The target is a DUF2789 domain-containing protein.

Target sequence: MEKSFHRFTDLFAQLGLASDPASIEAFLRNHSPLPDDVRLADAPFWTASQSALLREEIQEDADWAEVVDQLNAALRGPVA

Starting minibinder sequence: DELERLIRRMSEEEAVEFIEHIIEVFREAIRRGISERDKERFRRFFFRVMRLARRKFGGREVFFELRREFMQLAREYEER

In silico complex, binder last:
């Protein structure tokens, strides 16, 4: 029942961002680390529409939960 | 819920056309000079329509493409 197989490319495309691997890597590098006390959706580098997508659409959509968790972890620096 | 009832009566093709129309209405509103309040209202309405369509039709690629299109349009205007 794993219907939530979305990847970073899918999520970045949904955010209206360039979604090729190099662009994703640059995004993560440029905006990491996100402080622990800042929620992903509240990060200052999102537009209002991007913040709303993460807060409103993804929060209620289990299909995206895993990849959003992965983005959240990737943005918080060296989480290995 | 009148919007949910409307979407429940649609075929997938009809829902796609409805969402495409919403995106065009938003594009024209931006061109004419939309307030931040009206932009927020459009976004909330669009996201609600997308959630209802997803509930009825599932995570079809066409709906992800439509949401991506909306997000790119919104980002272009939010960054200017």

Every structure and binding outcome described here is computed rather than measured.

## Design 1: R54Q, F64L and R67A

Together, R54Q, F64L and R67A are predicted to destabilize the complex greatly. In the starting binder, R54 on helix 3 forms a salt bridge with target D61. On helix 4, F64 rests against target H6 and W64, while R67 hydrogen-bonds to target Q14 and pairs with target E57. The variant has no reliable pose. Losing two positive charges and an aromatic ring is a plausible cause, and the starting binder remains the current lead.

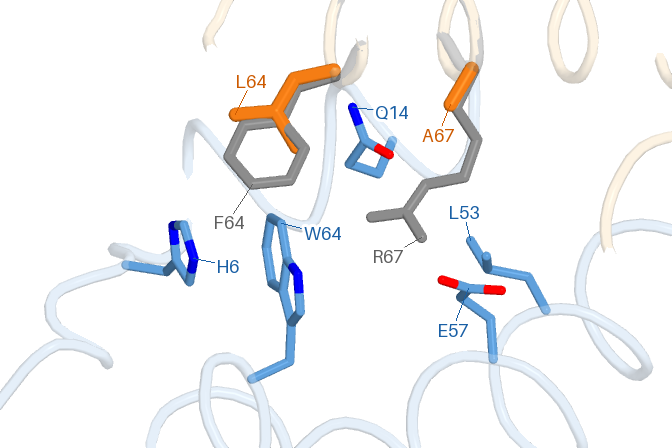
R67A and F64L are overlaid on the earlier pose, with old side chains gray, new ones orange, and target H6, Q14, L53, E57 and W64 blue. In every panel, a dashed line is a polar contact in that particular model; the discussion ignores those that don't recur across predictions.

## Design 2: R44D, R51E and R75Q

For R44D, R51E and R75Q, the computed verdict is a large loss. In the current lead, R44 grazes target E56, R51 pairs with target E57, and R75 hydrogen-bonds to the backbone of target G16. The variant cannot be placed with confidence. Its two new carboxylates may be repelled by the target's glutamates, although the three edits cannot be judged separately.

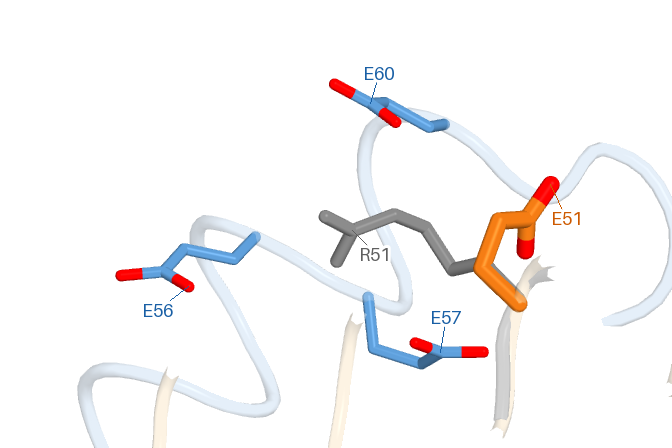
R51E is overlaid on the earlier pose beside target E56, E57 and E60.

## Design 3: Q72S and E78V

The variant with Q72S and E78V is predicted to bind worse. Binder Q72 only brushes target G16, but binder E78, near the end of helix 4, hydrogen-bonds to target T47 and S49. Valine's side chain cannot accept these bonds, which offers a likely explanation, though there is no dependable pose to support it.

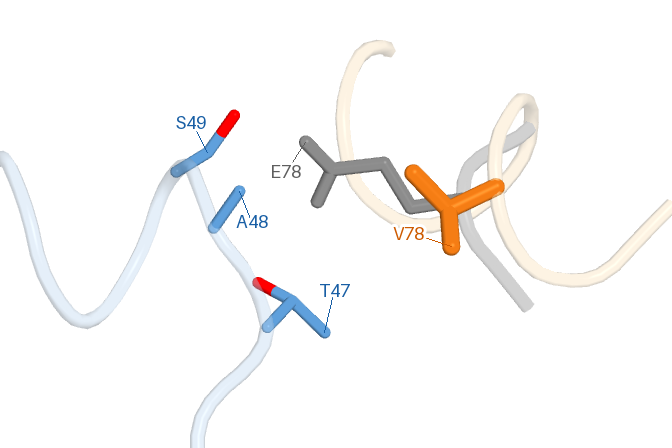
E78V is overlaid on the earlier pose near target T47, A48 and S49.

## Design 4: F47G, R51E and E65Q

Combining F47G, R51E and E65Q strongly destabilizes the modelled complex and leaves its geometry uncertain. In the current lead, F47 covers target A52 and L53, while E65 has no stable contact. Glycine removes that hydrophobic cover and tends to weaken helices, and R51E again reverses the charge facing target E57. Either could contribute.

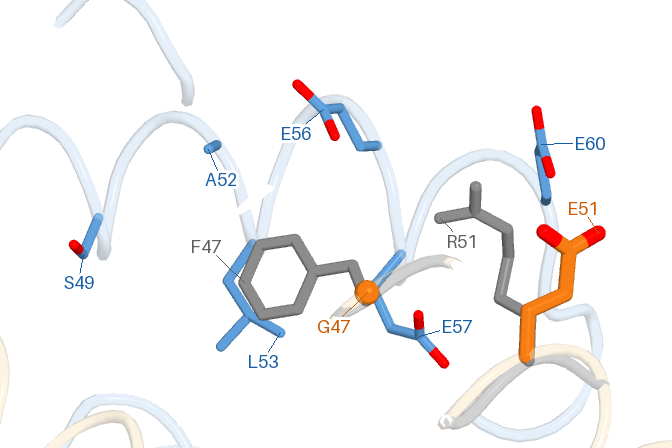
R51E and F47G are overlaid on the earlier pose near target A52, L53, E56 and E57.

## Design 5: R55I

The predicted verdict on R55I is a large loss. Binder R55, on helix 3, makes no persistent contact with the target, and the variant has no trustworthy pose. The contacts do not explain this result.

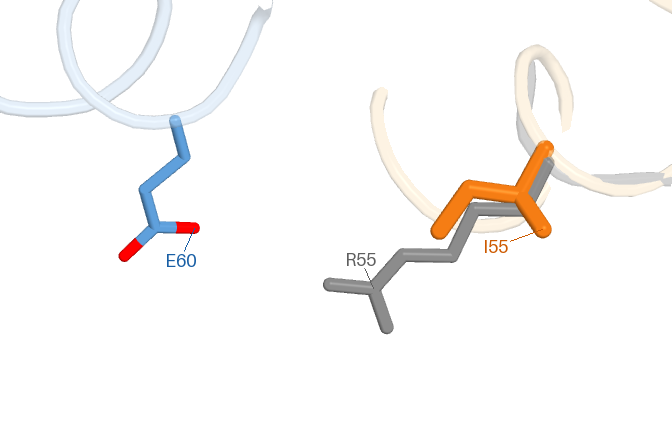
R55I is overlaid on the earlier pose with target E60.

## Design 6: R51K

The R51K variant is expected to bind about as well as the current lead and is not carried forward. Arginine's packing and salt bridge with target E57 give way to a hydrogen bond from lysine to the backbone of target E56. Keeping a positive charge near this acidic stretch may matter more than the exact partner.

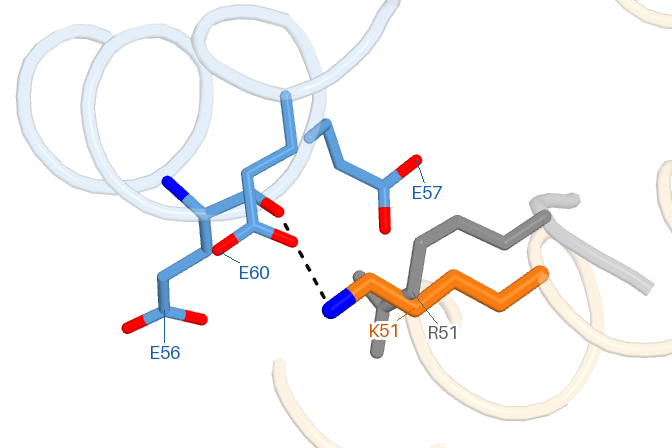
R51K is shown with target E56, E57 and E60.

## Design 7: R54N

R54N alone is predicted to destabilize the complex severely. Asparagine is short and neutral, so it cannot reproduce arginine's salt bridge to target D61, and no convincing pose emerges. This single edit isolates a position altered in design 1 and suggests that it needs a long, positive side chain.

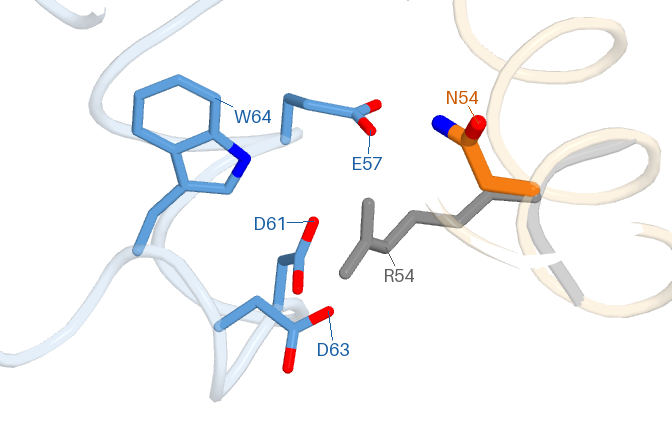
R54N is overlaid on the earlier pose near target E57, D61, D63 and W64.

## Design 8: R43H

R43H registers as a loss in predicted binding. On binder helix 3, R43 lies against target S49 and A52. Histidine keeps the S49 contact and adds a hydrogen bond there, but no longer reaches A52, and binder R51 loses its packing against target E57. The new bond apparently does not make up for the lost packing.

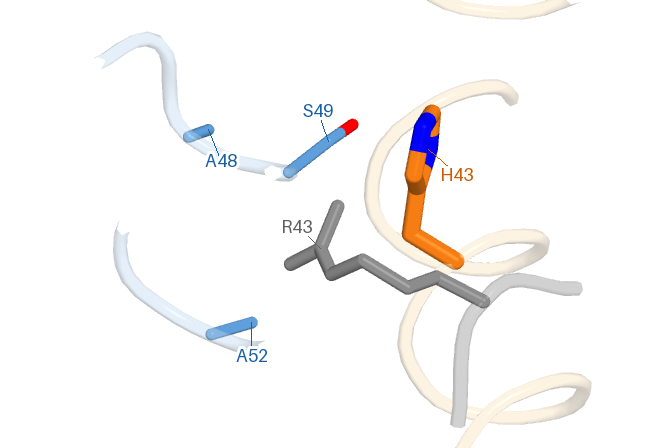
R43H is shown with target A48, S49 and A52.

## Design 9: R43M

The R43M variant is predicted to bind about equally well, so the current lead stands. Methionine retains contact with both target S49 and A52, although binder R51, M71 and E78 each lose some packing. Position 43 therefore seems not to require a charge, and arginine may serve mainly through its aliphatic stem.

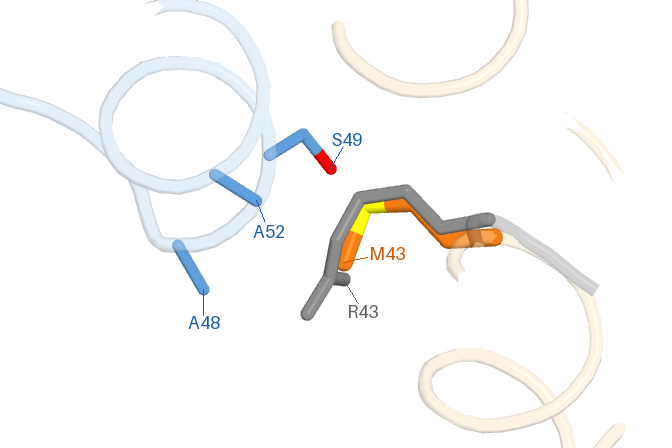
R43M is shown with target A48, S49 and A52.

## Design 10: R43L, F64Y and Y77W

Together, R43L, F64Y and Y77W stabilize the modelled complex, and this design becomes the current lead. Binder Y64 keeps phenylalanine's packing against target H6 and W64 and its backbone hydrogen bond to target Q14, and adds hydrogen bonds to target D61, D63 and W64. Binder L43 touches target S49 but not A52, and binder W77 has no lasting contact. The tyrosine hydroxyl is an attractive explanation, but no variant tests it alone.

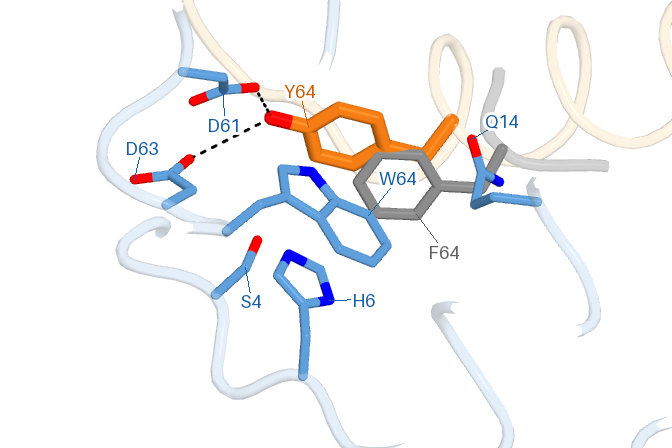
F64Y is shown with target H6, Q14, D61, D63 and W64.

## Design 11: R54K

For R54K, the computed verdict is a gain, and the edit joins the current lead. Arginine bridges target E57 and D61, whereas lysine bridges target D61 and D63. Binder Y64 gives up its hydrogen bonds to those aspartates, and both it and binder R68 gain packing against target Q14. Lysine's compact charged group may fit the aspartate pair better.

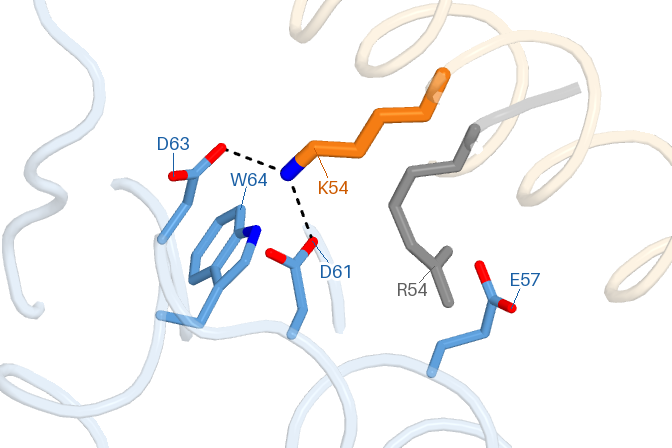
R54K is shown with target E57, D61, D63 and W64.

## Design 12: F47L, Y64W and Q72I

The variant carrying F47L, Y64W and Q72I is expected to bind worse. Leucine at binder position 47 loses contact with target E56. Tryptophan at binder position 64 retains target Q14 but loses target H6 and W64, perhaps because its larger ring fits poorly. Binder position 72 still only skims target G16, so the two aromatic replacements are the likelier causes.

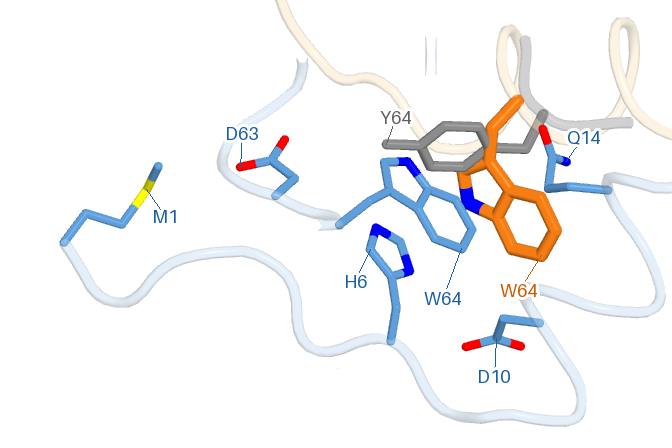
Binder Y64W is shown with target H6, D10, Q14, D63 and W64.

## Design 13: E36P and E61R

E36P with E61R is predicted to destabilize the complex. Binder E36 makes only glancing contact with target A48, and neither new residue engages the target steadily. Elsewhere, contacts are both gained and lost, giving no clear explanation. Proline might disturb helix 3, but its effect is not isolated.

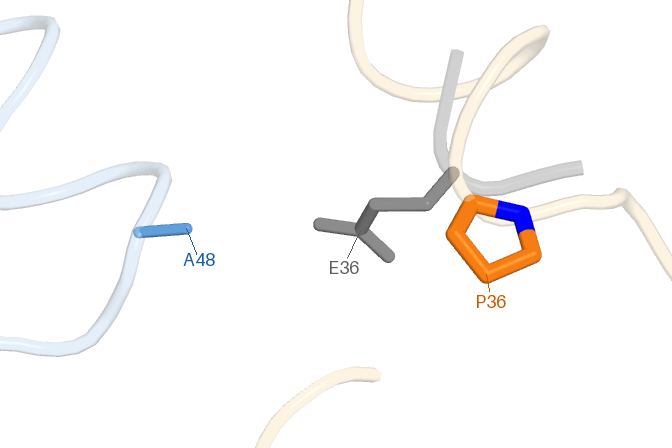
E36P is shown with target A48.

## Design 14: D1S

D1S registers as a predicted gain and is carried into the current lead. Neither aspartate nor serine at the binder's first position holds a contact with the target. Removing a negative charge could favor binding to an acidic site, but the contacts offer no explanation.

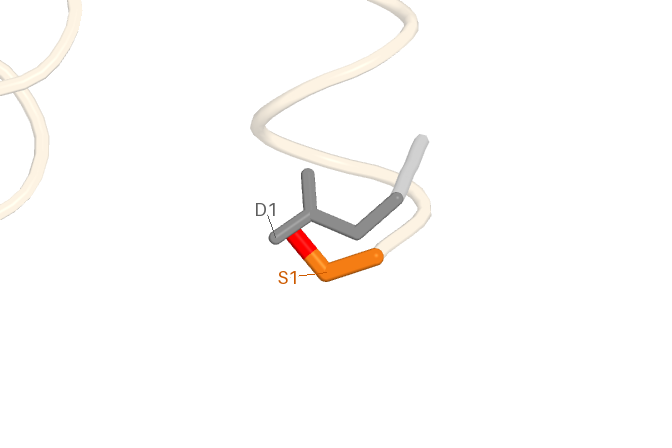
D1S is shown with no target residue close enough to draw.

## Design 15: A74R

The A74R variant is predicted to bind far worse. Binder A74 lightly touches target S49 and sits on helix 4 between the interface residues M71 and E78. Arginine may be too bulky for this space, although the variant yields no reliable structure in which to check.

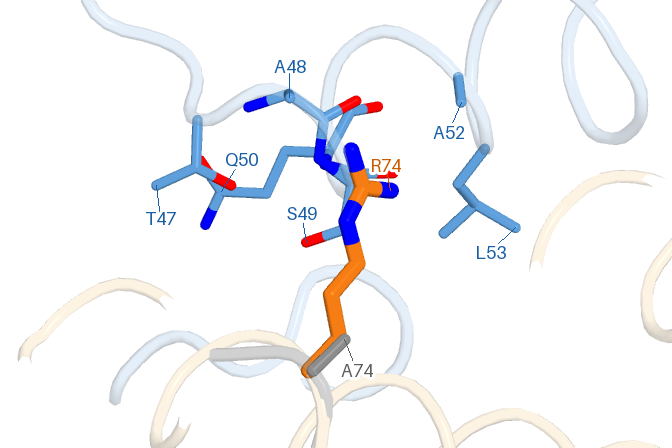
A74R is overlaid on the earlier pose near target T47, S49, Q50 and L53.

## Design 16: K54R, E61D and R75D

The combination of K54R, E61D and R75D greatly destabilizes the modelled complex. Binder position 54 trades its salt bridges to target D61 and D63 for one to target E57. Binder D75 loses arginine's hydrogen bond to the backbone of target G16 and its packing against target Q50, while binder position 61 stays out of steady contact. Reversing design 11 probably contributes, as may aspartate's inability to donate a hydrogen bond to a backbone carbonyl.

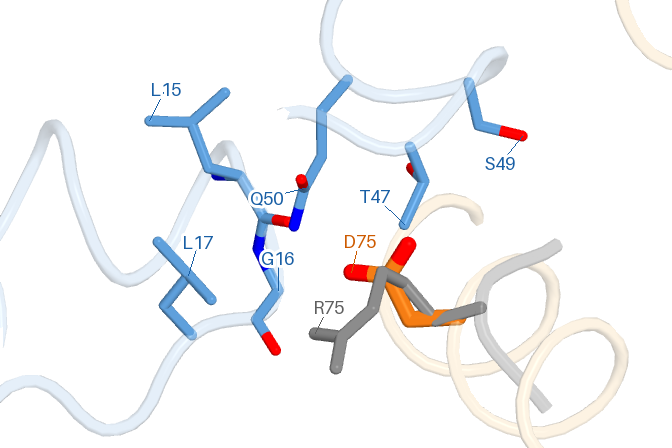
R75D is shown with target L15, G16, L17 and Q50.

## Design 17: R67L

The computed verdict on R67L is a large loss. Leucine lies against target Q14 and L53, but arginine's hydrogen bond to Q14 and salt bridge to target E57 disappear. Binder Y64 also loses its hydrogen bond to target W64. Hydrophobic contact alone appears insufficient at this position.

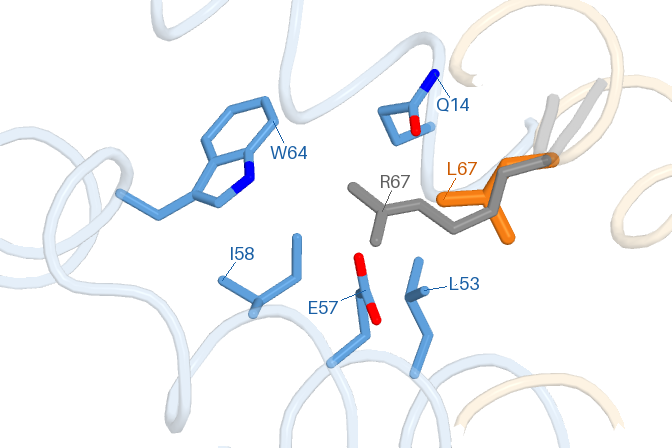
R67L is shown with target Q14, L53, E57, I58 and W64.

## Design 18: K54Y and R68T

The variant with K54Y and R68T is expected to bind much worse, and its placement is uncertain. Tyrosine lacks the charge that pairs binder K54 with target D61 and D63, consistent with the loss in design 7. Threonine may also be too short to replace binder R68 against target A13 and Q14.

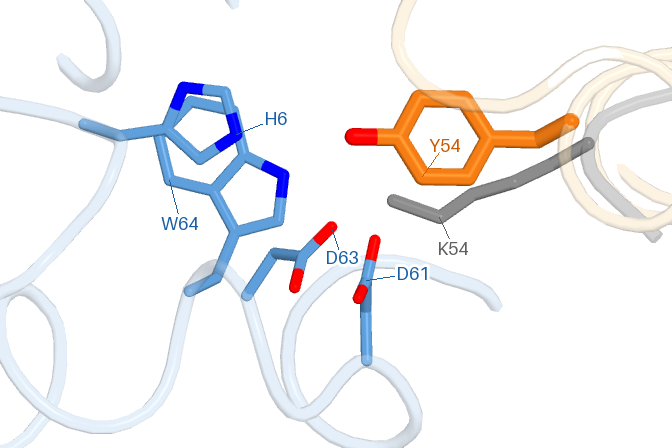
K54Y is overlaid on the earlier pose near target H6, D61, D63 and W64.

## Design 19: M50F and E69R

M50F and E69R together are predicted to stabilize the complex, and both are kept. Binder F50, like the methionine before it, only grazes target E57, and binder position 69 has no steady contact before or after. Elsewhere, binder K39 gains a hydrogen bond to target S49 and binder R67 gains packing against target Q14, while binder F47 and R51 lose contact with target E56. A small repositioning or a more positive charge could help, but the contacts single out neither edit.

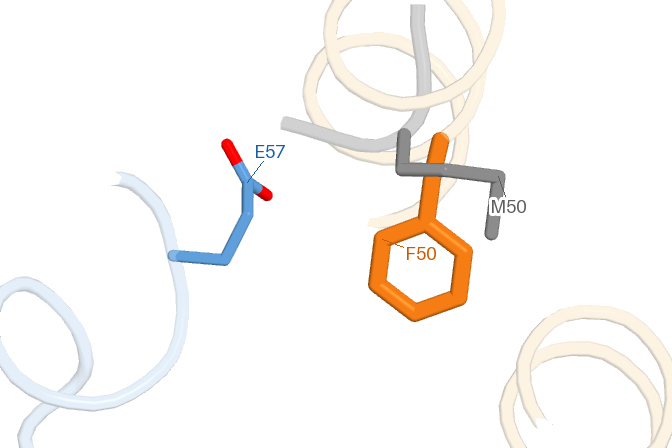
M50F is shown with target E57.

## What the target wants from a binder

Design 19 is the best overall, with far better predicted binding than the starting minibinder. It carries D1S, R43L, M50F, R54K, F64Y, E69R and Y77W.

Final sequence: SELERLIRRMSEEEAVEFIEHIIEVFREAIRRGISERDKERFLRFFFRVFRLAKRKFGGREVFYELRRRFMQLAREWEER

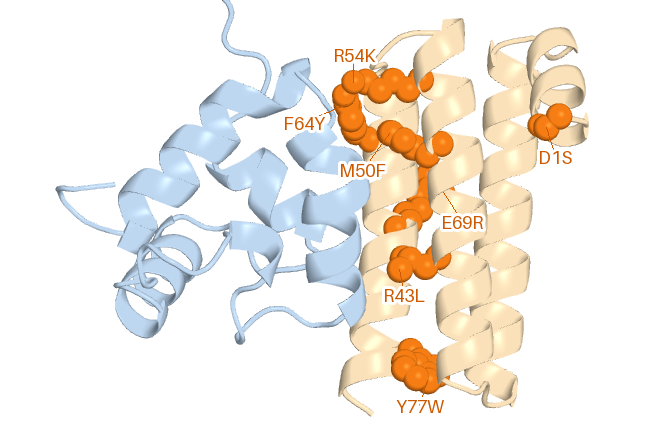
The final complex is shown with the target pale blue, the binder pale orange, and side chains that differ from the start as orange spheres.

On binder helix 3, the predictions favor positive side chains facing the target's acidic E57, D61 and D63, with lysine at position 54 and arginine or lysine at 51. Beside them, they favor phenylalanine at 47 over target A52 and L53, and a side chain with aliphatic surface at 43 against target S49.

On binder helix 4, the favored design has tyrosine at 64 against target H6, Q14 and W64, and arginine at 67, which combines packing with a hydrogen bond to target Q14. Binder R68 and M71 extend the packing over target A13, Q14, S49 and L53. Binder R75 donates a hydrogen bond to the backbone of target G16, and binder E78 accepts hydrogen bonds from target T47 and S49.

Predictions for single binder edits argue against asparagine at 54, leucine at 67, histidine at 43, arginine at 74 and, for unexplained reasons, isoleucine at 55. Combined edits argue more tentatively against acidic residues at 44, 51 or 75, proline at 36, leucine or tryptophan at 64, and removing the ring at 47 or the carboxylate at 78.